The target is thioredoxin-dependent peroxiredoxin from a Deltaproteobacteria bacterium.

Target sequence: MTLLVAALSFFTGCAEPTPKDSGPATDDTASDTAADTATDTATDTAAPKLIGTPPEAAIDAPEFAAQNRDGAARARGNLLGQPTVMWFFPSADTPGCTIEGCGYRELQSHFDALGVQIVGVGFNPPEDMQAWAVDQSFTYELWTDTDRTLAMTYGAAKRVDQPSPSRITMLLDAEGRLLLEYVGAIDTGTHPGDVLADCEALFGR

Starting nanobody, numbered sequentially along the chain: QVQLVESGGGLVQVGGSLRLSCVVSGSISNLYLLGWYRQAPGKRREMVADIFADGRTNYAGSVKGRFTISRDNAKKTSYLQMNNVKPEDTGVYYCRLVSSEVYWGQGTQVTVSS

Predicted starting complex, target first:
């Protein structure tokens, strides 16, 4: 019986979200672009609005102990040399985290073109991270925050014994300094595209 | 409207010095990160130096030890002191401001001649 024909070659968890790259509430391109493009060069270097928020002061990446999904140790040096999207997720293999992770997977080649690494950070053990990555075909880094230092430093956890981190994102520069934070309510379907747009504004060209 | 205006570019001999200035004009209170970028013909724009509001700095490896970035928060100005310039320092130098938005200047040409 040819029952298996259609099976099952799809990445079932990554089918849903379509990244949105437009600004959330702003829709002023029609009048401004038309006038500026036709006669005015004032928009040739026009500043895009950042979706993430600069912190009050620079925060350096801490010394920390983490493990990648393959069990390999990760430490502060792994955040140096290129910018990092560090997205904290409450739990591997849940629908919201899978939507967000699939969004990063879909956009990964665009992040790569900017020289930006994607690092997911959670409290699941490495074997759970690996199983999730295999199931969803994630190829980027997924770290277990073994000593909770990353979550505590960036505010994804308020206590070392907190059972899961909050869903927040930190954008670090190549020197491990915090450039933008994404705290508050994150729309998992649009957030990876929003982060990419900010990375294009900061690291493009 | 916020604008960034670079000045101080021009011709400089190899081994010489040049100082660039970038004045931020307009109604803006948060000058979180000021930076200098450069672009040689046919190359990608690259970071040269940046400086946070609290004075912490970063430099591209190719300019470390030769260039110094500074800022004057009261004047909303960043400076790039270029010492011991080399032919590879030739390019258009752009000022950048990261605030709630990213702003770029129009650029100023620096040409290093032997």

All structures and effects here are computed, not measured, and come from comparing predicted interfaces.

The first candidate makes the mutation F52->E in CDR2 of the starting binder, our initial reference. F52 rests against target A58, R177 and L179. Introduced into this binder, the mutation is predicted to impair binding severely and is dropped. No reliable bound arrangement emerges, which suggests that a carboxylate cannot replace the ring's packing, even with an arginine nearby.

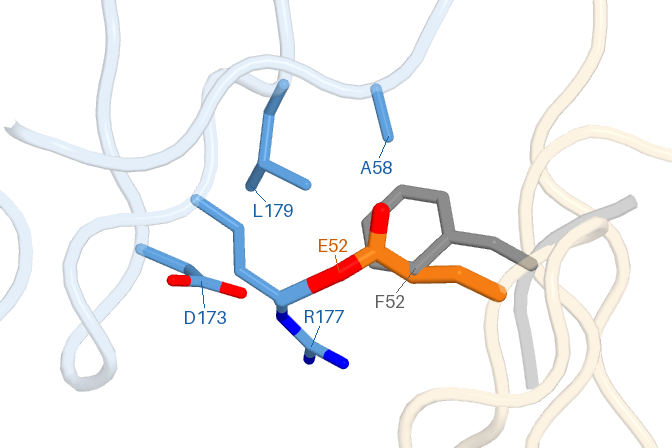
F52->E with target A58, R177 and L179, showing the old side chain in gray, the new one in orange and target residues in blue. Only one of the repeated predictions is pictured each time, with dashes for its possible hydrogen bonds; the discussion ignores those that don't recur across predictions.

Next comes Y32->L in CDR1, where the tyrosine lies against target P54 and P55 and hydrogen-bonds to the backbone of target L178. The candidate's predicted affinity comes out far behind the reference, so Y32 stays. Its placement on the target is uncertain. Leucine has neither a flat ring nor a hydroxyl, and either loss could matter.

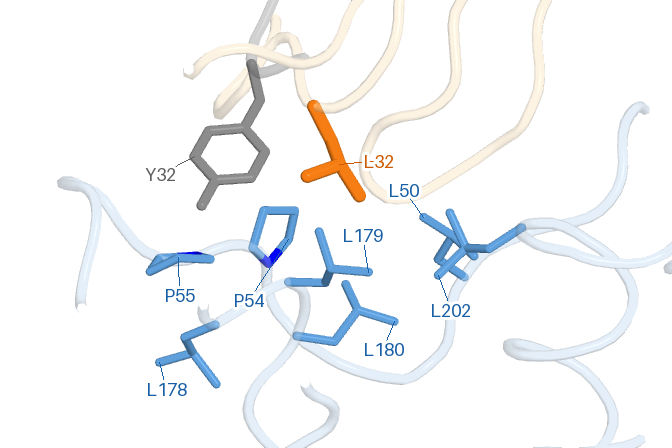
Y32->L with target P54, P55 and L178.

In CDR3, V102->L lengthens a side chain that touches target L50. With this mutation, the complex is expected to form more readily, and the candidate becomes the reference. L102 keeps that contact, reaches target P48 and A201, and makes a backbone hydrogen bond with P48. Elsewhere, binder Y32 gains target A58, while binder R44 nears the similarly charged target R205. Fuller hydrophobic packing probably explains the gain.

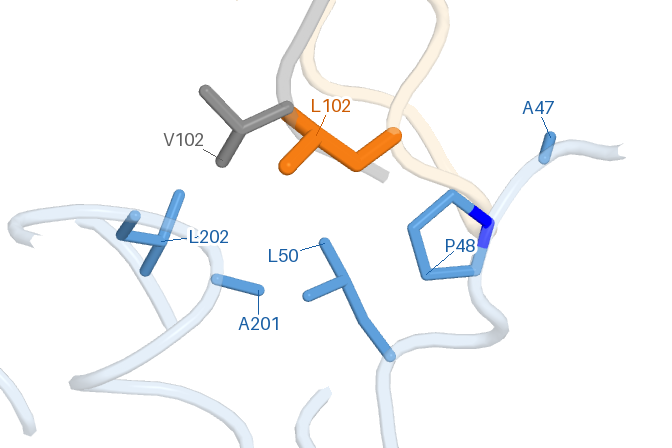
V102->L with target P48, L50 and A201.

S99->L alters a CDR3 serine that only grazes target L50 and P54. The modelled interaction suffers greatly, and serine is kept. No dependable complex is available to explain this, though a larger side chain may disturb the loop's shape.

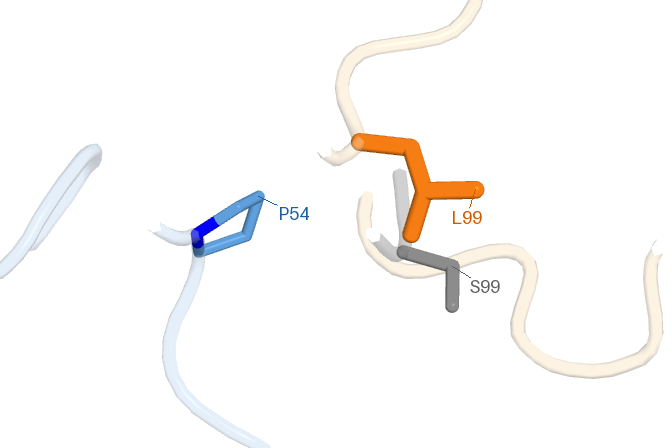
S99->L beside target P54.

One position earlier, V98->L extends a valine that contacts target L202. The predicted effect on affinity is beneficial, making this the new reference. L98 touches target P54 and L179 as well as L202. Bridging these nonpolar residues from separate stretches of the target chain apparently outweighs the loss of binder L102's backbone hydrogen bond.

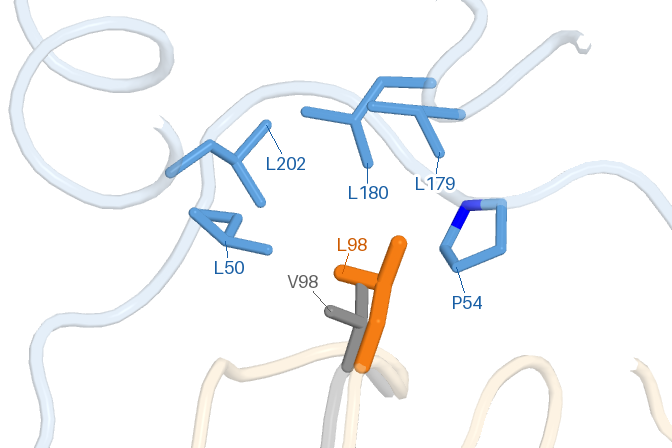
V98->L among target P54, L179 and L202.

R56->Y replaces a CDR2 arginine that forms a salt bridge with target D60 and meets target A58 through both packing and a hydrogen bond to its backbone. The mutation is predicted to make the binder superior to the reference and is carried forward. Y56 lies against target R177, whose salt bridge switches from binder D50 to D54. Binder F52 trades target A58 for L179, and binder R44 loses its close charge pairing with target R205. A ring along the arginine may be the advantage, but these other adjustments could contribute.

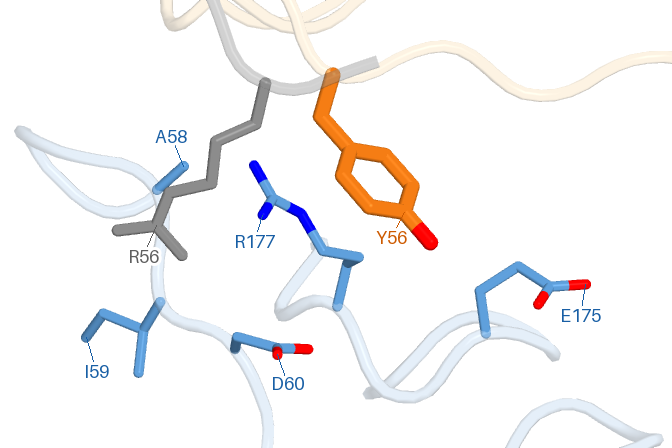
R56->Y with target A58, D60 and R177.

R96->K keeps the positive charge of a CDR3 residue that hydrogen-bonds to the backbone of target L202. In this binder, the mutation sharply impairs predicted binding and is discarded. K96 hardly reaches L202; binder D50 also approaches the similarly charged target D173, and binder R45 contacts target R205. Charge alone seems insufficient without arginine's longer reach and hydrogen-bonding guanidinium group.

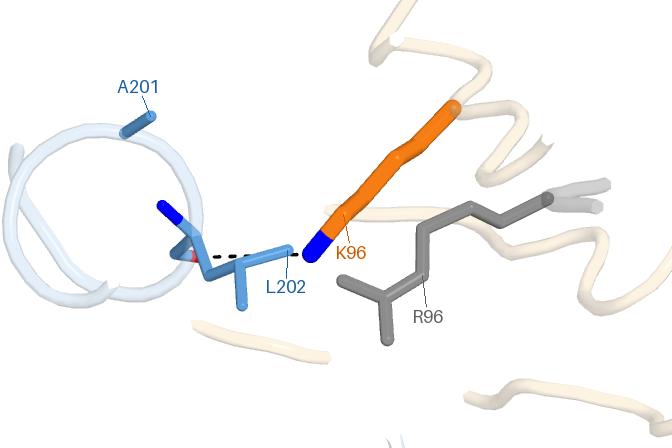
R96->K beside target A201 and L202.

L98->E puts an acid in place of the binder leucine that spans target P54, L179 and L202. Set against the reference, its computed affinity falls far behind, and L98 remains. The binder finds no convincing position, plausibly because burying a charge among nonpolar residues strips away its water without offering a partner.

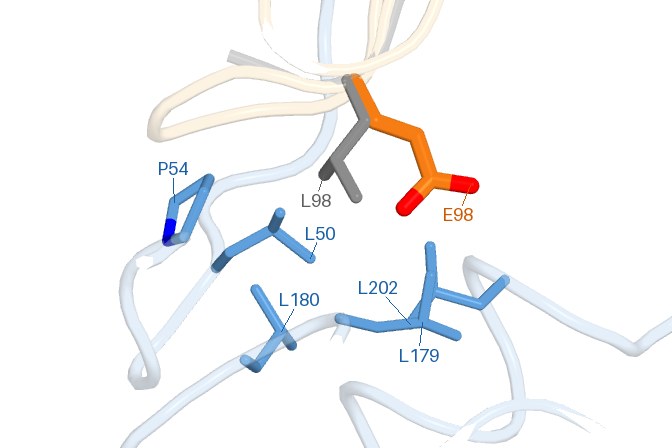
L98->E laid onto the earlier design's pose, with target P54, L179 and L202.

S99->E returns to the binder serine that skims target L50 and P54. If the binder takes this mutation, the complex is expected to form much less readily, so the reference stands. E99 touches the same residues just as lightly, leaving the loss unexplained by contacts. Since leucine and glutamate differ in chemistry but are both larger than serine, the loop may need a small residue here.

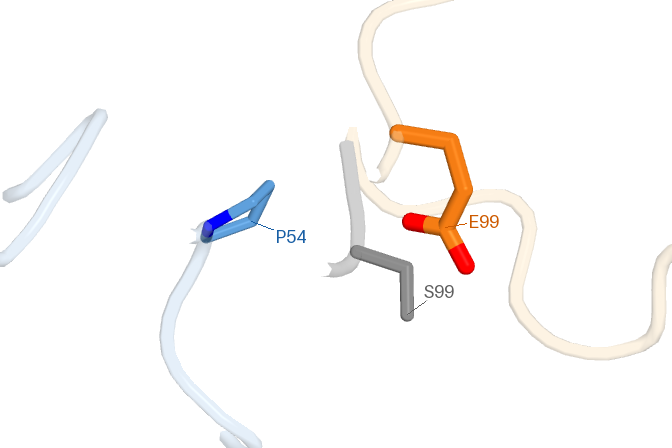
S99->E beside target P54.

Y56->F removes the hydroxyl from the binder ring resting on target R177. The predicted interaction is essentially unaffected, and the reference keeps tyrosine. F56 makes the same contact, implying that the ring matters and the hydroxyl adds little.

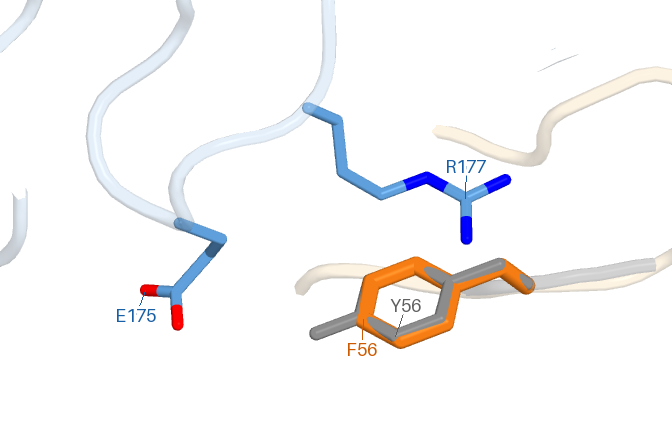
Y56->F with target E175 and R177.

S100->T adds a methyl group to a CDR3 residue in marginal contact with target L50 and P54. No appreciable effect on affinity is expected, and S100 is retained. Threonine remains just as peripheral, so its methyl presumably finds nothing useful to cover.

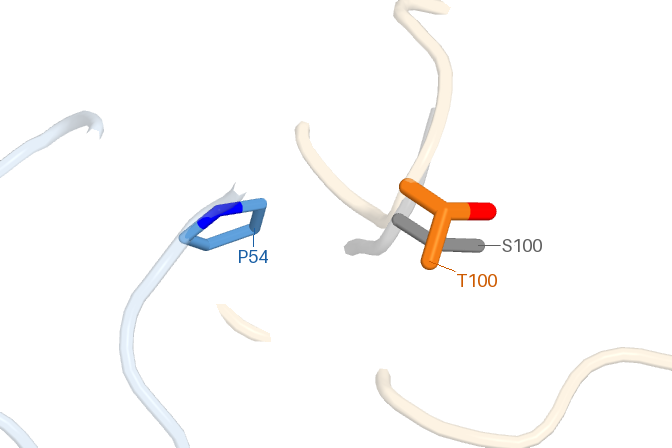
S100->T beside target P54.

F52->W enlarges the binder ring that now contacts target R177 and L179. In predicted binding, this leaves the candidate on par with the reference, which is unchanged. W52 keeps both contacts and adds target D173 and L178. The site seems to accommodate either aromatic residue, and touching more of the target need not bring a gain.

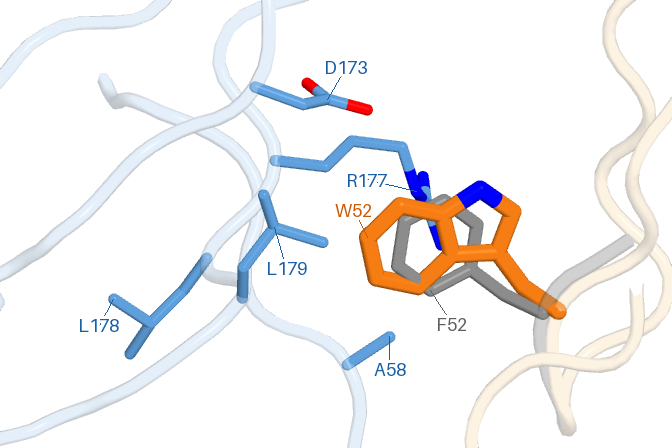
F52->W with target D173, R177, L178 and L179.

R96->Y swaps in an aromatic residue for the binder arginine bonded to the backbone of target L202. Once introduced, it greatly weakens modelled binding and is set aside. Y96 holds no consistent contact with the target. As with lysine, the missing hydrogen bond is a likely cause.

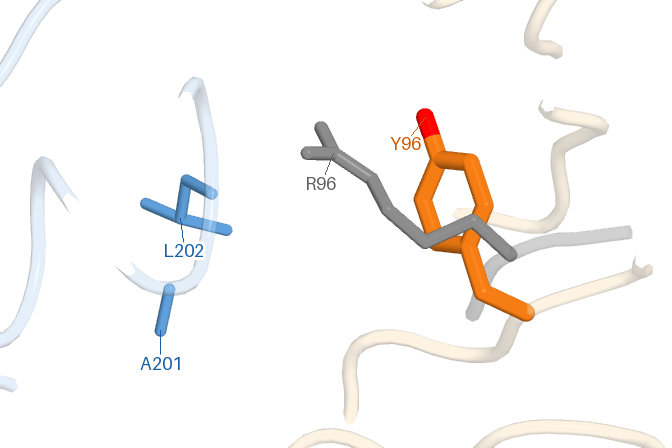
R96->Y beside target A201 and L202.

Y32->I replaces the binder tyrosine that now covers target P54, P55 and A58 while bonding to the L178 backbone. Its predicted affinity trails the reference by a wide margin, so it is not adopted. I32 touches only P54, and the binder shifts. Binder F52 leaves target R177 and L179 for A57 and A58, and the R177 salt bridge passes from binder D54 back to D50. Tyrosine therefore appears to help position CDR2 as well.

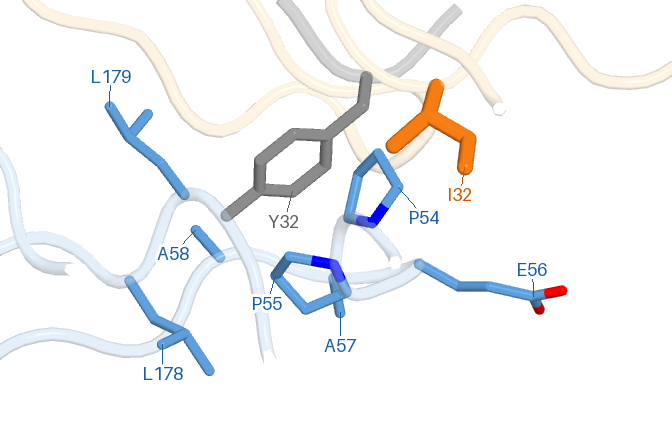
Y32->I with target P54, P55, A58 and L178.

L102->Y brings a ring to the binder position nestled against target L50, A201 and L202. With this change, the complex is predicted to form far less readily, and leucine stays. The candidate cannot be placed with confidence. A site that favors leucine over valine may still be too tight or too nonpolar for tyrosine.

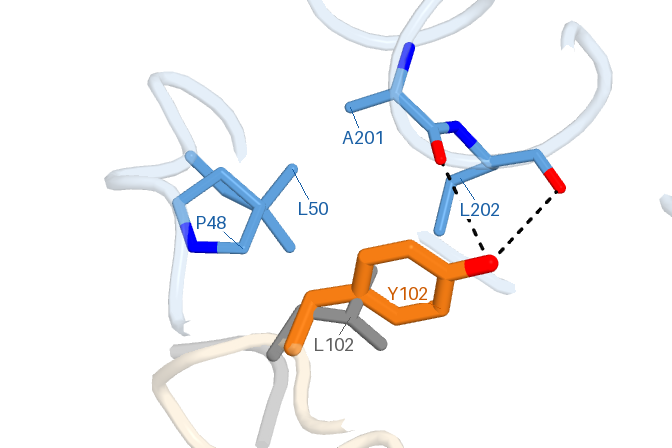
L102->Y with target L50, A201 and L202.

Y32->M puts a flexible side chain where the binder tyrosine meets target P54, P55, A58 and the L178 backbone. The computed interaction suffers heavily, and the reference holds. M32 retains only P54, and the binder again moves: its F52 and Y56 meet target A58, F52 loses target L179, and D50 replaces D54 opposite target R177. Leucine, isoleucine and methionine together suggest that hydrophobicity is not enough here, although they do not separate the ring's role from the hydroxyl's.

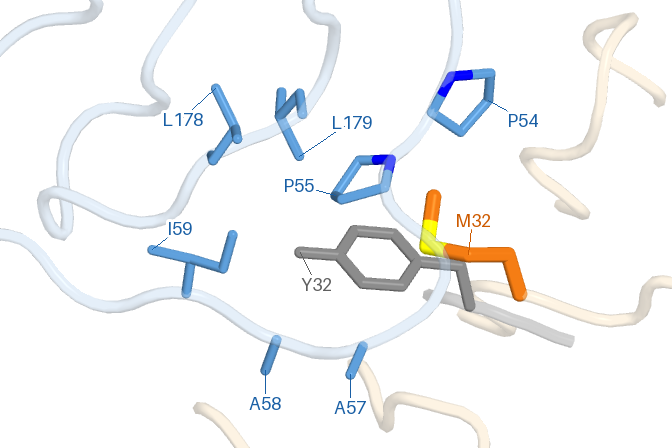
Y32->M with target P54, P55, A58 and L178.

The best design overall carries V102->L, V98->L and R56->Y, and it is predicted to bind far better than the starting nanobody, with a confidently modelled interface.

Final sequence: QVQLVESGGGLVQVGGSLRLSCVVSGSISNLYLLGWYRQAPGKRREMVADIFADGYTNYAGSVKGRFTISRDNAKKTSYLQMNNVKPEDTGVYYCRLLSSELYWGQGTQVTVSS

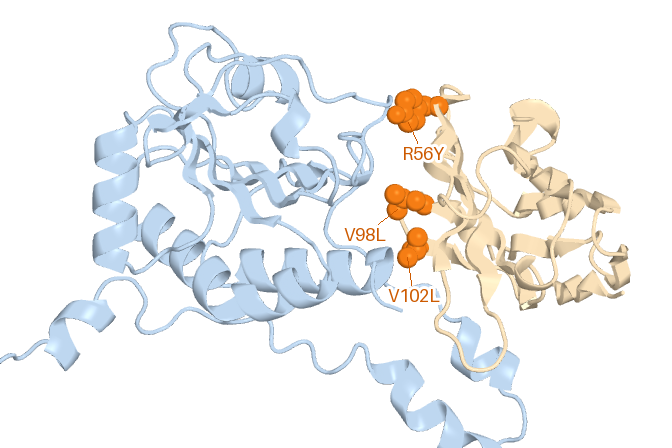
The whole final complex, with the target in pale blue, the binder in pale orange and the mutated side chains as orange spheres.

Against this target, the predictions favor leucines at binder positions 98 and 102, covering the nonpolar surface formed by target L50, P54, L179, A201 and L202. They also favor two residues that hydrogen-bond to the target backbone: binder Y32, which bonds to L178 while lying against P54 and P55, and binder R96, which bonds to L202. In CDR2, they prefer aromatic rings around target R177, with phenylalanine or tryptophan at 52 and tyrosine or phenylalanine at 56, alongside a salt bridge from binder D54. Binder position 100 accepts serine or threonine, whereas 99 is best left as serine despite its scant contact.

The binder changes to avoid, by these predictions, are glutamate at the packing positions 52 and 98, aliphatic replacements for Y32, lysine or tyrosine at 96, leucine or glutamate at 99, and tyrosine at 102.